Interviewer: The target is FliW, a flagellar assembly factor from Eubacteriales, and its sequence is MVQVTTTRFGVLEAKEEDLIHFPLGMLAFEDLKEYLLLPVADNPVFYWLQAVQEPAVAFLLVDPFMVFPGYEVELNLLHNETLQADGPKQVVIYAVVTIPPSGVKDMTANLLGPVAVNLGAKKGLQLVLEGTRYTTRHSLFQPEKPQPAQAASRKEAGGCW
The starting binder, a nanobody, is QVQLVESGGGLVQAGGSLRLSCGASGTISNIIETGWYRQASGKQRELVASIIFSVDTDYADSVKGRFTISRDNAKNTVYLQMNSLKPEDTAVYYCKAATLRGSRRFDYWGQGTQVTVSS

The predicted pose of the binder on its target:
């Protein structure tokens, strides 16, 4: 059992076999190589990727295929060797979510740099999808439409003020 | 349809405390944010406190250190503990649960509860 101190979750108890090794770390956090993948309560498409070595470092992840129709990721031979994967069925893809100061309504997913995880081998790798149209800032929300005016015709029979 | 129901509002003297509660009439899935907003007379609705992705808390600067948001996961109930209340905290307080299914957002709002802080 390993105790993992976190600012968000308190002290977690984890089995060593549940730790996920990132041989290259995450971009901008290359020195942090050991992670826990934690589900978000009440939301099955979001996860926290918690650094074992740094309590304050965690990445919010989303299942990008559930949010972005048509998202595609190809793994090359080097990716598969790093992940110890025999094929794509062993690898799960996540996208890193950024929440800007303006709040959750403007959060974005990094579809250019997805996170690949082989949960069986406990290996992770952040990719860069060169040569695609993906960016680091894809909005998770469609713009909301205004409420239709059809209900207003029943309400407005007596006058407008 | 699922409804959010606030309770715990009322009249209190400056310096006093109130605790707001927010429950749901049913199950809300795919939650990304729960929290409290307020609207004073003649002003825009503003964030007071939220819990994002189950664990991250966010507070308006005007309430930091005085208000505490919390959640009872077993009861699926969100609380706002309001201490050291000031007259400028007077507002209607609304509970919110924001959800995301696919790329479509849907927000649940309560009807609001009045909080009045006398000077």
């Amino acid at each position: 059992m390993v105790q993992v101190t976190t600012t968000r979750f308190g002290v977690l108890e984890a089995k060593e076999e549940d730790l996920i090794h990132f041989p290259l770390g995450m971009l901008a956090f290359e020195d942090l190589k050991e992670y826990l993948l934690l589900p978000v309560a009440d939301n099955p498409v979001f996860y926290w990727l918690q650094a074992v070595q740094e309590p304050a470092v965690a990445f919010l992840l989303v299942d990008p295929f559930m949010v972005f129709p048509g998202y595609e990721v190809e793994l090359n031979l080097l990716h598969n060797e790093t992940l110890q994967a025999d094929g794509p069925k062993q690898v799960v893809i996540y996208a890193v979510v950024t929440i800007p100061p303006s709040g959750v309504k403007d959060m974005t997913a990094n579809l250019l740099g997805p996170v690949a995880v082989n949960l069986g081998a406990k290996k992770g790798l952040q990719l860069v999808l060169e040569g695609t149209r993906y960016t680091t800032r894809h909005s998770l929300f469609q713009p909301e439409k205004p409420q239709p005016a059809q209900a207003a015709s029943r309400k407005e029979a007596g006058g407008c003020w | 349809q699922v409804q959010l129901v606030e309770s715990g509002g009322g009249l209190v003297q400056a310096g006093g405390s109130l605790r707001l509660s927010c429950g749901a009439s049913g199950t809300i899935s795919n939650i990304i944010e729960t929290g409290w907003y307020r609207q004073a007379s003649g002003k825009q609705r503003e964030l007071v406190a939220s819990i994002i992705f189950s664990v991250d808390t966010d507070y308006a600067d005007s309430v930091k250190g005085r208000f505490t948001i919390s959640r009872d996961n077993a009861k699926n109930t969100v609380y706002l503990q309001m201490n050291s209340l000031k007259p400028e905290d007077t507002a209607v307080y609304y509970c919110k649960a924001a959800t995301l299914r696919g790329s479509r957002r849907f927000d649940y709002w309560g009807q609001g509860t009045q909080v009045t802080v006398s000077s």
Residues are counted straight along each chain. Everything said here about structure or binding comes from a structure prediction model and the way it scores interfaces; none of it was measured.

Interviewer: Take R105V first. It sits in CDR3 of the nanobody and trades a long, positively charged side chain for a short, greasy one. What happens?

Designer: The R105V design is expected to be a weaker binder than the starting nanobody. In the start, the binder's R105 lies against the target's F141 and forms a salt bridge with the target's E144. With V105, the model no longer settles on a dependable placement, so no replacement contacts can be read from it. A likely reason is that valine has neither the charge to pair with E144 nor the length to cover as much of F141. The substitution is dropped, and the starting nanobody remains the running best.

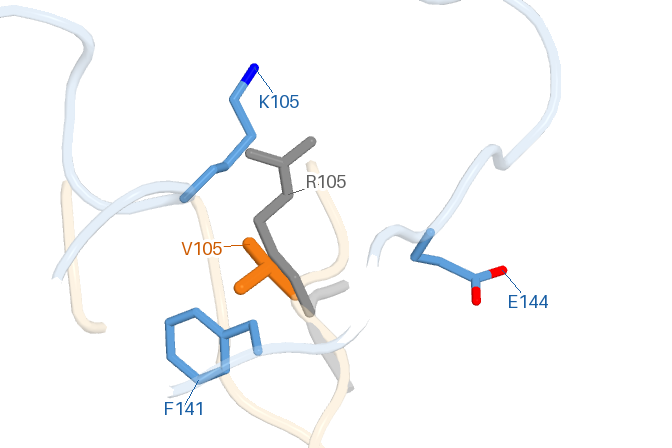
R105V at the binder's CDR3, with the old side chain in gray, the new one in orange and the target's K105, F141 and E144 in blue. Dashes in these pictures mark polar contacts in a single prediction; the text counts only contacts that most of the models share.

Interviewer: Now S54N, in CDR2. Both side chains are polar and uncharged, but asparagine is larger. Does the interface accept it?

Designer: S54N is predicted to be a weaker binder than the running best. The original S54 uses its side chain to hydrogen-bond to the backbone of the target's A41. Once asparagine is there, the model gives no placement firm enough to say what N54 touches. Asparagine can hydrogen-bond too, so polarity alone doesn't account for the drop; its extra bulk may be what disturbs a spot that held a small serine. S54 stays, and so does the running best.

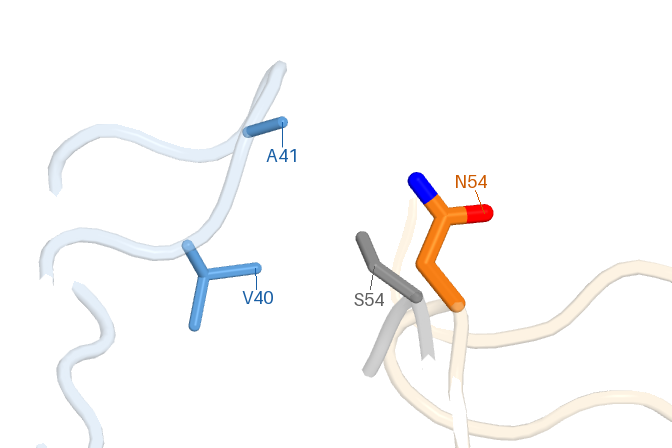
S54N at the binder's CDR2, shown with the target's V40 and A41.

Interviewer: F53M, also in CDR2, replaces a rigid aromatic ring with a flexible, unbranched chain. Both are hydrophobic. Which does the target prefer?

Designer: Methionine: the F53M design is expected to be a stronger binder than the starting nanobody. The contact list would not have suggested it. F53 reaches into a hydrophobic patch of the target made of V40, F46, W48, L60, I99 and M107, and its backbone hydrogen-bonds to W48. M53 keeps F46, W48, L60 and M107, while V40, I99 and the backbone bond drop off the list. Fewer contacts don't explain a gain. One possibility is that a flexible hydrophobic chain settles into this patch with less strain than a stiff ring. F53M is carried forward as the new running best.

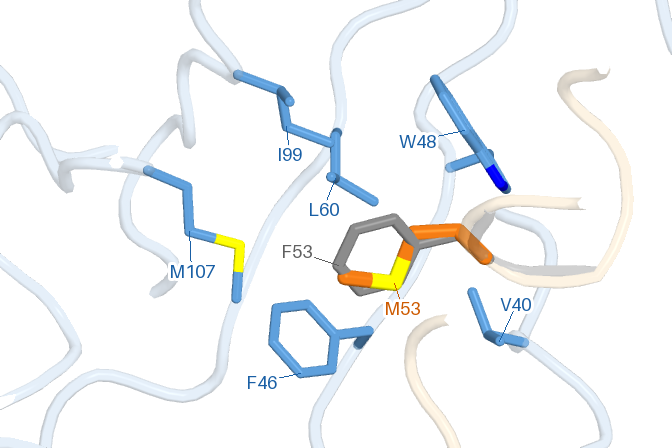
F53M at the binder's CDR2, shown with the target's V40, F46, W48, L60, I99 and M107.

Interviewer: With M53 in place, consider S103P in CDR3. Proline stiffens a loop and removes serine's hydroxyl. Does that matter?

Designer: Not noticeably: the S103P design is expected to bind about as well as the running best. In this round S103 only grazes the target, at V67, L140, F141 and Q142. P103 makes a similarly light touch, on M66, V67, L140 and F141. Exchanging one slight contact for another probably leaves little to win or lose. The substitution isn't kept, and the F53M design is still the running best.

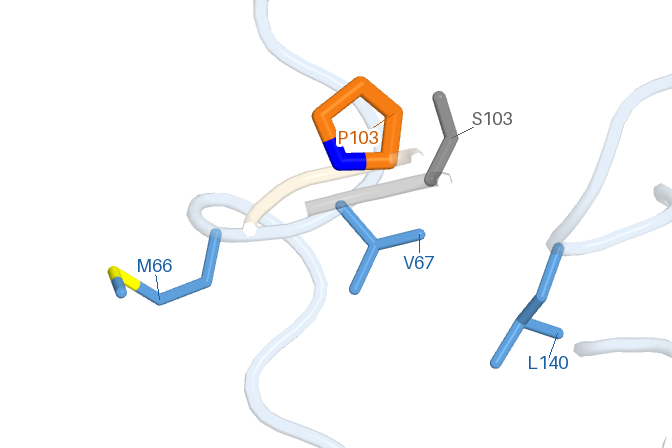
S103P at the binder's CDR3, shown with the target's M66, V67 and L140.

Interviewer: Back to position 105 with a different residue, R105Y. The charge goes, but a large aromatic ring arrives. How does it fare?

Designer: R105Y is predicted to be a stronger binder than the running best. The binder's R105 was resting on the target's K105 and F141, and Y105 rests on the same two residues. Other parts of the binder change as well: I32 now lies against the target's N43, and the backbone of L100 hydrogen-bonds to N43. The likely benefit at position 105 itself is that a neutral aromatic ring suits F141 and no longer sets a positive charge beside the positively charged K105. Valine was neutral too, but much smaller, so size appears to count here along with charge. R105Y joins F53M in the running best.

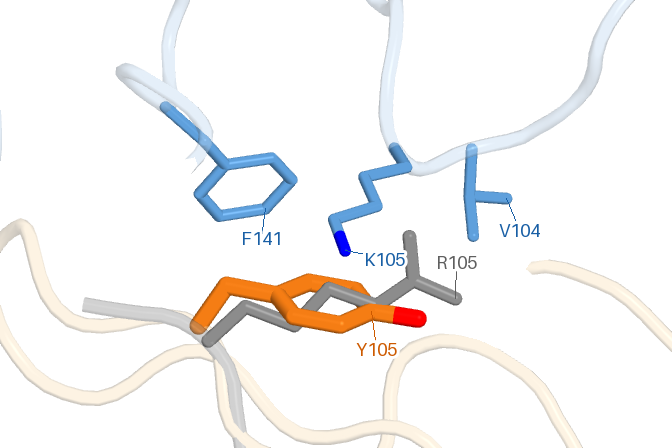
R105Y at the binder's CDR3, shown with the target's V104, K105 and F141.

Interviewer: L100H puts a polar, ring-shaped side chain where a greasy one sat in CDR3. Is that a sacrifice?

Designer: Far from it: the L100H design is expected to be a much stronger binder than the running best. L100 lay against the target's F46 and F141, with its backbone hydrogen-bonded to N43. H100 still covers both aromatic residues and also hydrogen-bonds to N43. Histidine plausibly suits this place because its ring can sit against aromatic neighbors while its polar atoms serve the polar N43. The surroundings shift too. The backbone of I31 gains a hydrogen bond to N43 and Y105 picks up V104, while I32 lets go of N43 and F46. Those side effects may contribute, so the whole gain can't be pinned on a single contact. L100H is kept, and the running best now carries M53, H100 and Y105.

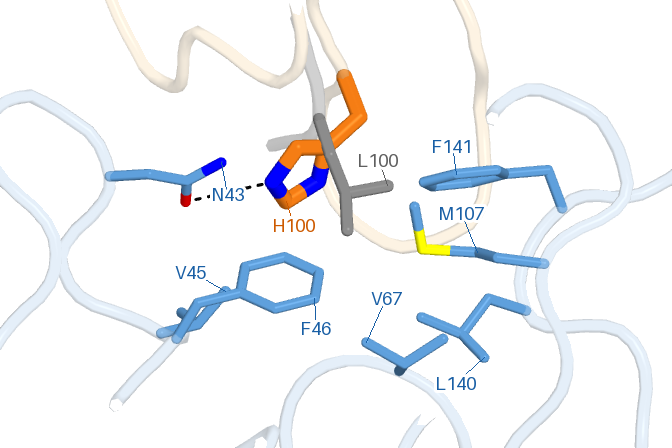
L100H at the binder's CDR3, shown with the target's N43, V45, F46, V67, M107, L140 and F141.

Interviewer: If histidine can work at 100, what about Y105H, a few residues along the same loop?

Designer: Y105H is expected to be a weaker binder than the running best. Y105 lies across the target's V104, K105 and F141. H105 keeps K105 and F141 but loses V104. Histidine's ring is smaller and more polar than tyrosine's, which probably makes it a poorer cover for this largely hydrophobic stretch. The same residue can therefore suit one position and not another in a single loop. Y105 remains, and the running best is unchanged.

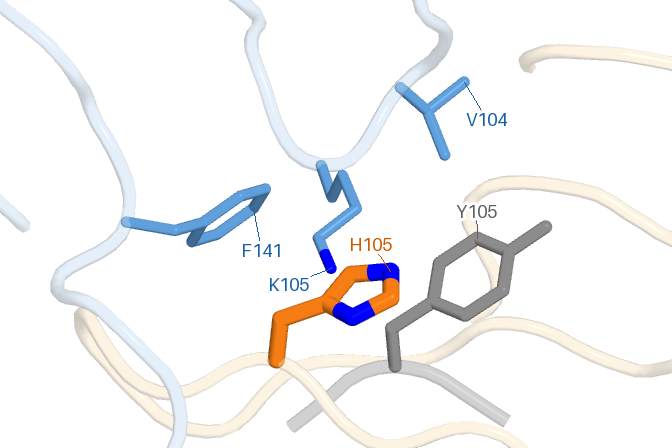
Y105H at the binder's CDR3, shown with the target's V104, K105 and F141.

Interviewer: Next door is R104K, one positively charged side chain for another. Can the interface tell them apart?

Designer: Apparently not; the R104K design is predicted to bind about as strongly as the running best. R104 makes only slight contact with the target's F141, and K104 does the same. With the charge preserved and so little contact at stake, a flat result is unsurprising. R104 is retained.

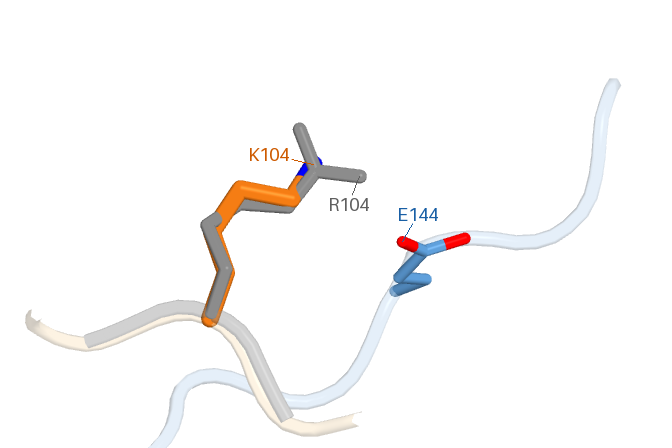
R104K at the binder's CDR3, shown with the target's E144.

Interviewer: S103T returns to position 103. Threonine keeps the hydroxyl and adds a methyl group. Is that extra carbon useful?

Designer: It makes new contacts, yet the S103T design is expected to be no stronger or weaker than the running best. S103 is now held by a hydrogen bond between its backbone and that of the target's Q142. T103 keeps that bond and adds packing against V67 and Q142. The added surface is small, which may be why it doesn't register. Serine stays at 103.

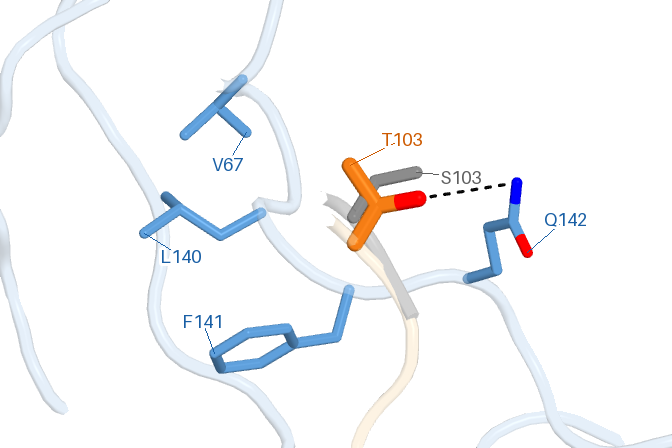
S103T at the binder's CDR3, shown with the target's V67, L140, F141 and Q142.

Interviewer: S103L goes further, with a fully hydrophobic side chain at the same place. Does more grease help?

Designer: No change is expected in binding strength for S103L either. L103 keeps the backbone bond to Q142 and packs on V67, but the binder's modelled pose shifts against the target. Any benefit from the new hydrophobic contact may be offset by that movement, though the contacts can't settle the point. The running best stands, still with S103.

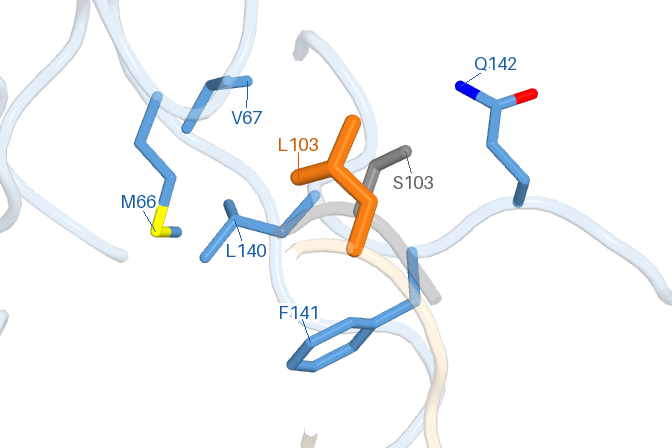
S103L at the binder's CDR3, shown with the target's M66, V67, L140, F141 and Q142.

Interviewer: V55M is in CDR2, two residues from M53. It swaps a compact, branched hydrophobic side chain for a longer one. What does the model say?

Designer: The V55M design is predicted to be a weaker binder than the running best. V55 nestles against the target's R8, F9 and W48, whereas M55 holds only F9. Both side chains are hydrophobic, so the difference is probably one of shape: the compact valine seems to fit between these three residues better than the longer methionine. V55 is kept.

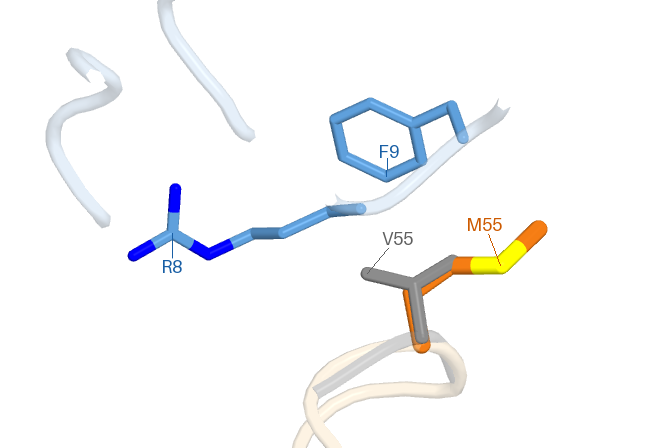
V55M at the binder's CDR2, with the old binder laid onto the new pose and the target's R8 and F9 shown.

Interviewer: N30H moves to CDR1 and offers a larger, ring-bearing side chain. Does it find anything to hold?

Designer: It does, but N30H is still expected to bind about as well as the running best. N30 works through its backbone, which hydrogen-bonds to the target's D42 and N43. H30 keeps both bonds and adds packing on N43 and P44, and H100 also comes to rest on V45. Why these additions bring no predicted gain isn't clear from the contacts. Asparagine stays at 30.

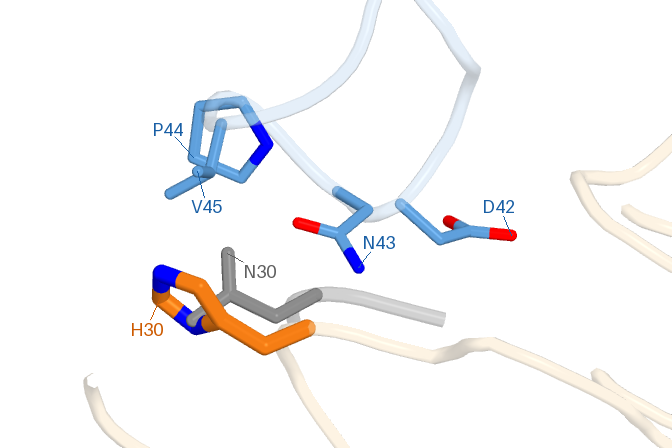
N30H at the binder's CDR1, shown with the target's D42, N43, P44 and V45.

Interviewer: S54G removes the side chain at 54 altogether. Is it missed?

Designer: Hardly; the S54G design is expected to match the running best in strength. In the current running best, S54 merely brushes the target's V40 and A41, and its earlier hydrogen bond to A41 is no longer listed. G54 has no steady contact with the target, and M53 loses its hold on M107. With so little resting on the serine by now, its removal probably costs little. The substitution is not carried forward.

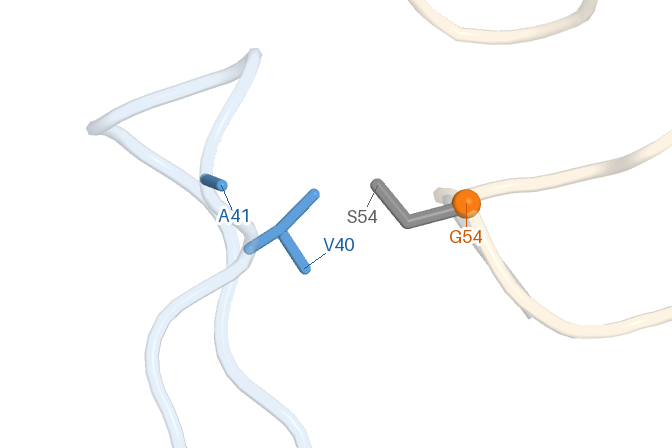
S54G at the binder's CDR2, shown with the target's V40 and A41.

Interviewer: I31L, in CDR1, exchanges two hydrophobic side chains of the same size but different branching. Any effect?

Designer: None to speak of: I31L is predicted to be neither stronger nor weaker than the running best. I31 hydrogen-bonds through its backbone to the target's D42 and N43, and its side chain also lies against D42. L31 keeps the backbone bonds and loses that side-chain contact. The backbone probably does most of the work here, which would leave the side chain's branching with little influence. I31 remains.

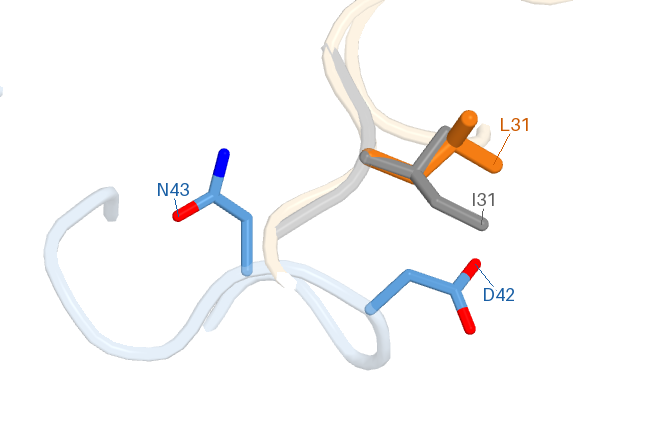
I31L at the binder's CDR1, shown with the target's D42 and N43.

Interviewer: S54D brings a negative charge to position 54. What does that do?

Designer: S54D is expected to bind about as strongly as the running best, which is a little surprising. In place of S54's light touch on V40 and A41, D54 sits near the target's D42, which is also negative, and the binder's D56 no longer packs on R8. Both changes look unfavorable, yet the prediction doesn't move. Perhaps the charges are too far apart or too exposed to water to matter much. Serine is kept.

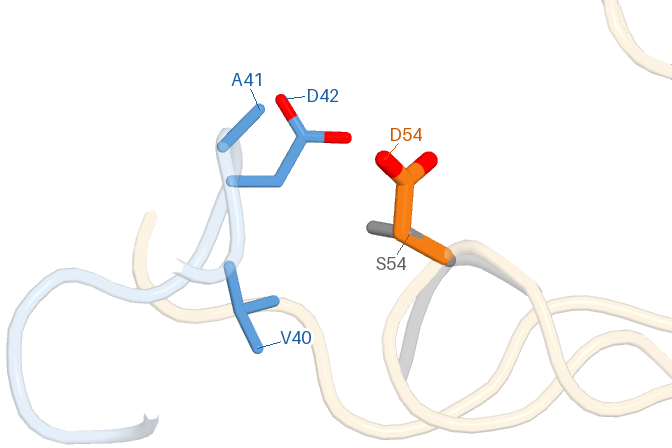
S54D at the binder's CDR2, shown with the target's V40, A41 and D42.

Interviewer: So which design finishes on top?

Designer: The one carrying F53M, R105Y and L100H together, predicted to be a far stronger binder than the starting nanobody. Its sequence is QVQLVESGGGLVQAGGSLRLSCGASGTISNIIETGWYRQASGKQRELVASIIMSVDTDYADSVKGRFTISRDNAKNTVYLQMNSLKPEDTAVYYCKAATHRGSRYFDYWGQGTQVTVSS

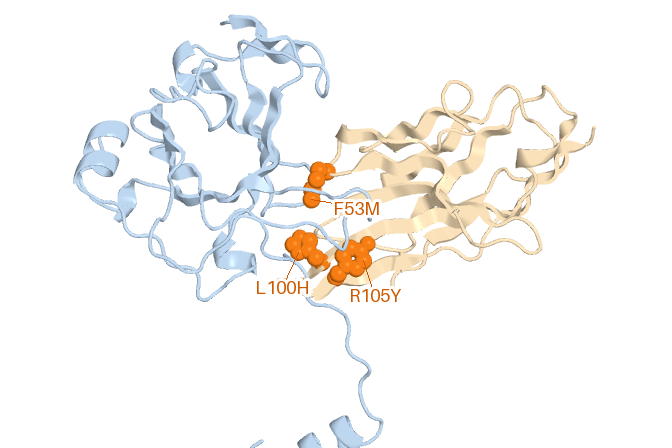
The whole complex, with the target in pale blue, the binder in pale orange and the side chains at 53, 100 and 105 as orange spheres.

Interviewer: What, then, does this target want from a binder?

Designer: The predictions favor a hydrophobic CDR2 flanked by charge. Position 53 needs a hydrophobic side chain for the patch around F46, W48, L60 and M107, with methionine favored over phenylalanine. Position 55 wants compact valine against R8, F9 and W48; the longer methionine is disfavored.

In CDR3, position 100 favors histidine, which meets both N43 and the aromatic pair F46 and F141. Position 105 favors a large aromatic side chain, tyrosine, over V104, K105 and F141. Valine did worse than arginine there, and histidine worse than tyrosine, so small or more polar replacements are best avoided.

In CDR1, residues 30 and 31 hold D42 and N43 through their backbones, and the side chains tried there made no difference. The same goes for 103, whose backbone meets Q142: proline, threonine and leucine all came out level with serine. Position 104 accepts either positive residue.

Position 54 calls for caution. Asparagine was unfavorable in the starting design, while glycine and aspartate were neutral in the later one, so the background may matter as much as the residue.

Some contacts were never tested by substitution: D56 with R8, R71 with D42, and I32 and I52 against V104. They persist in the final model, and opposite charges or hydrophobic matches make sense there, so keeping them is the cautious choice, not a demonstrated need.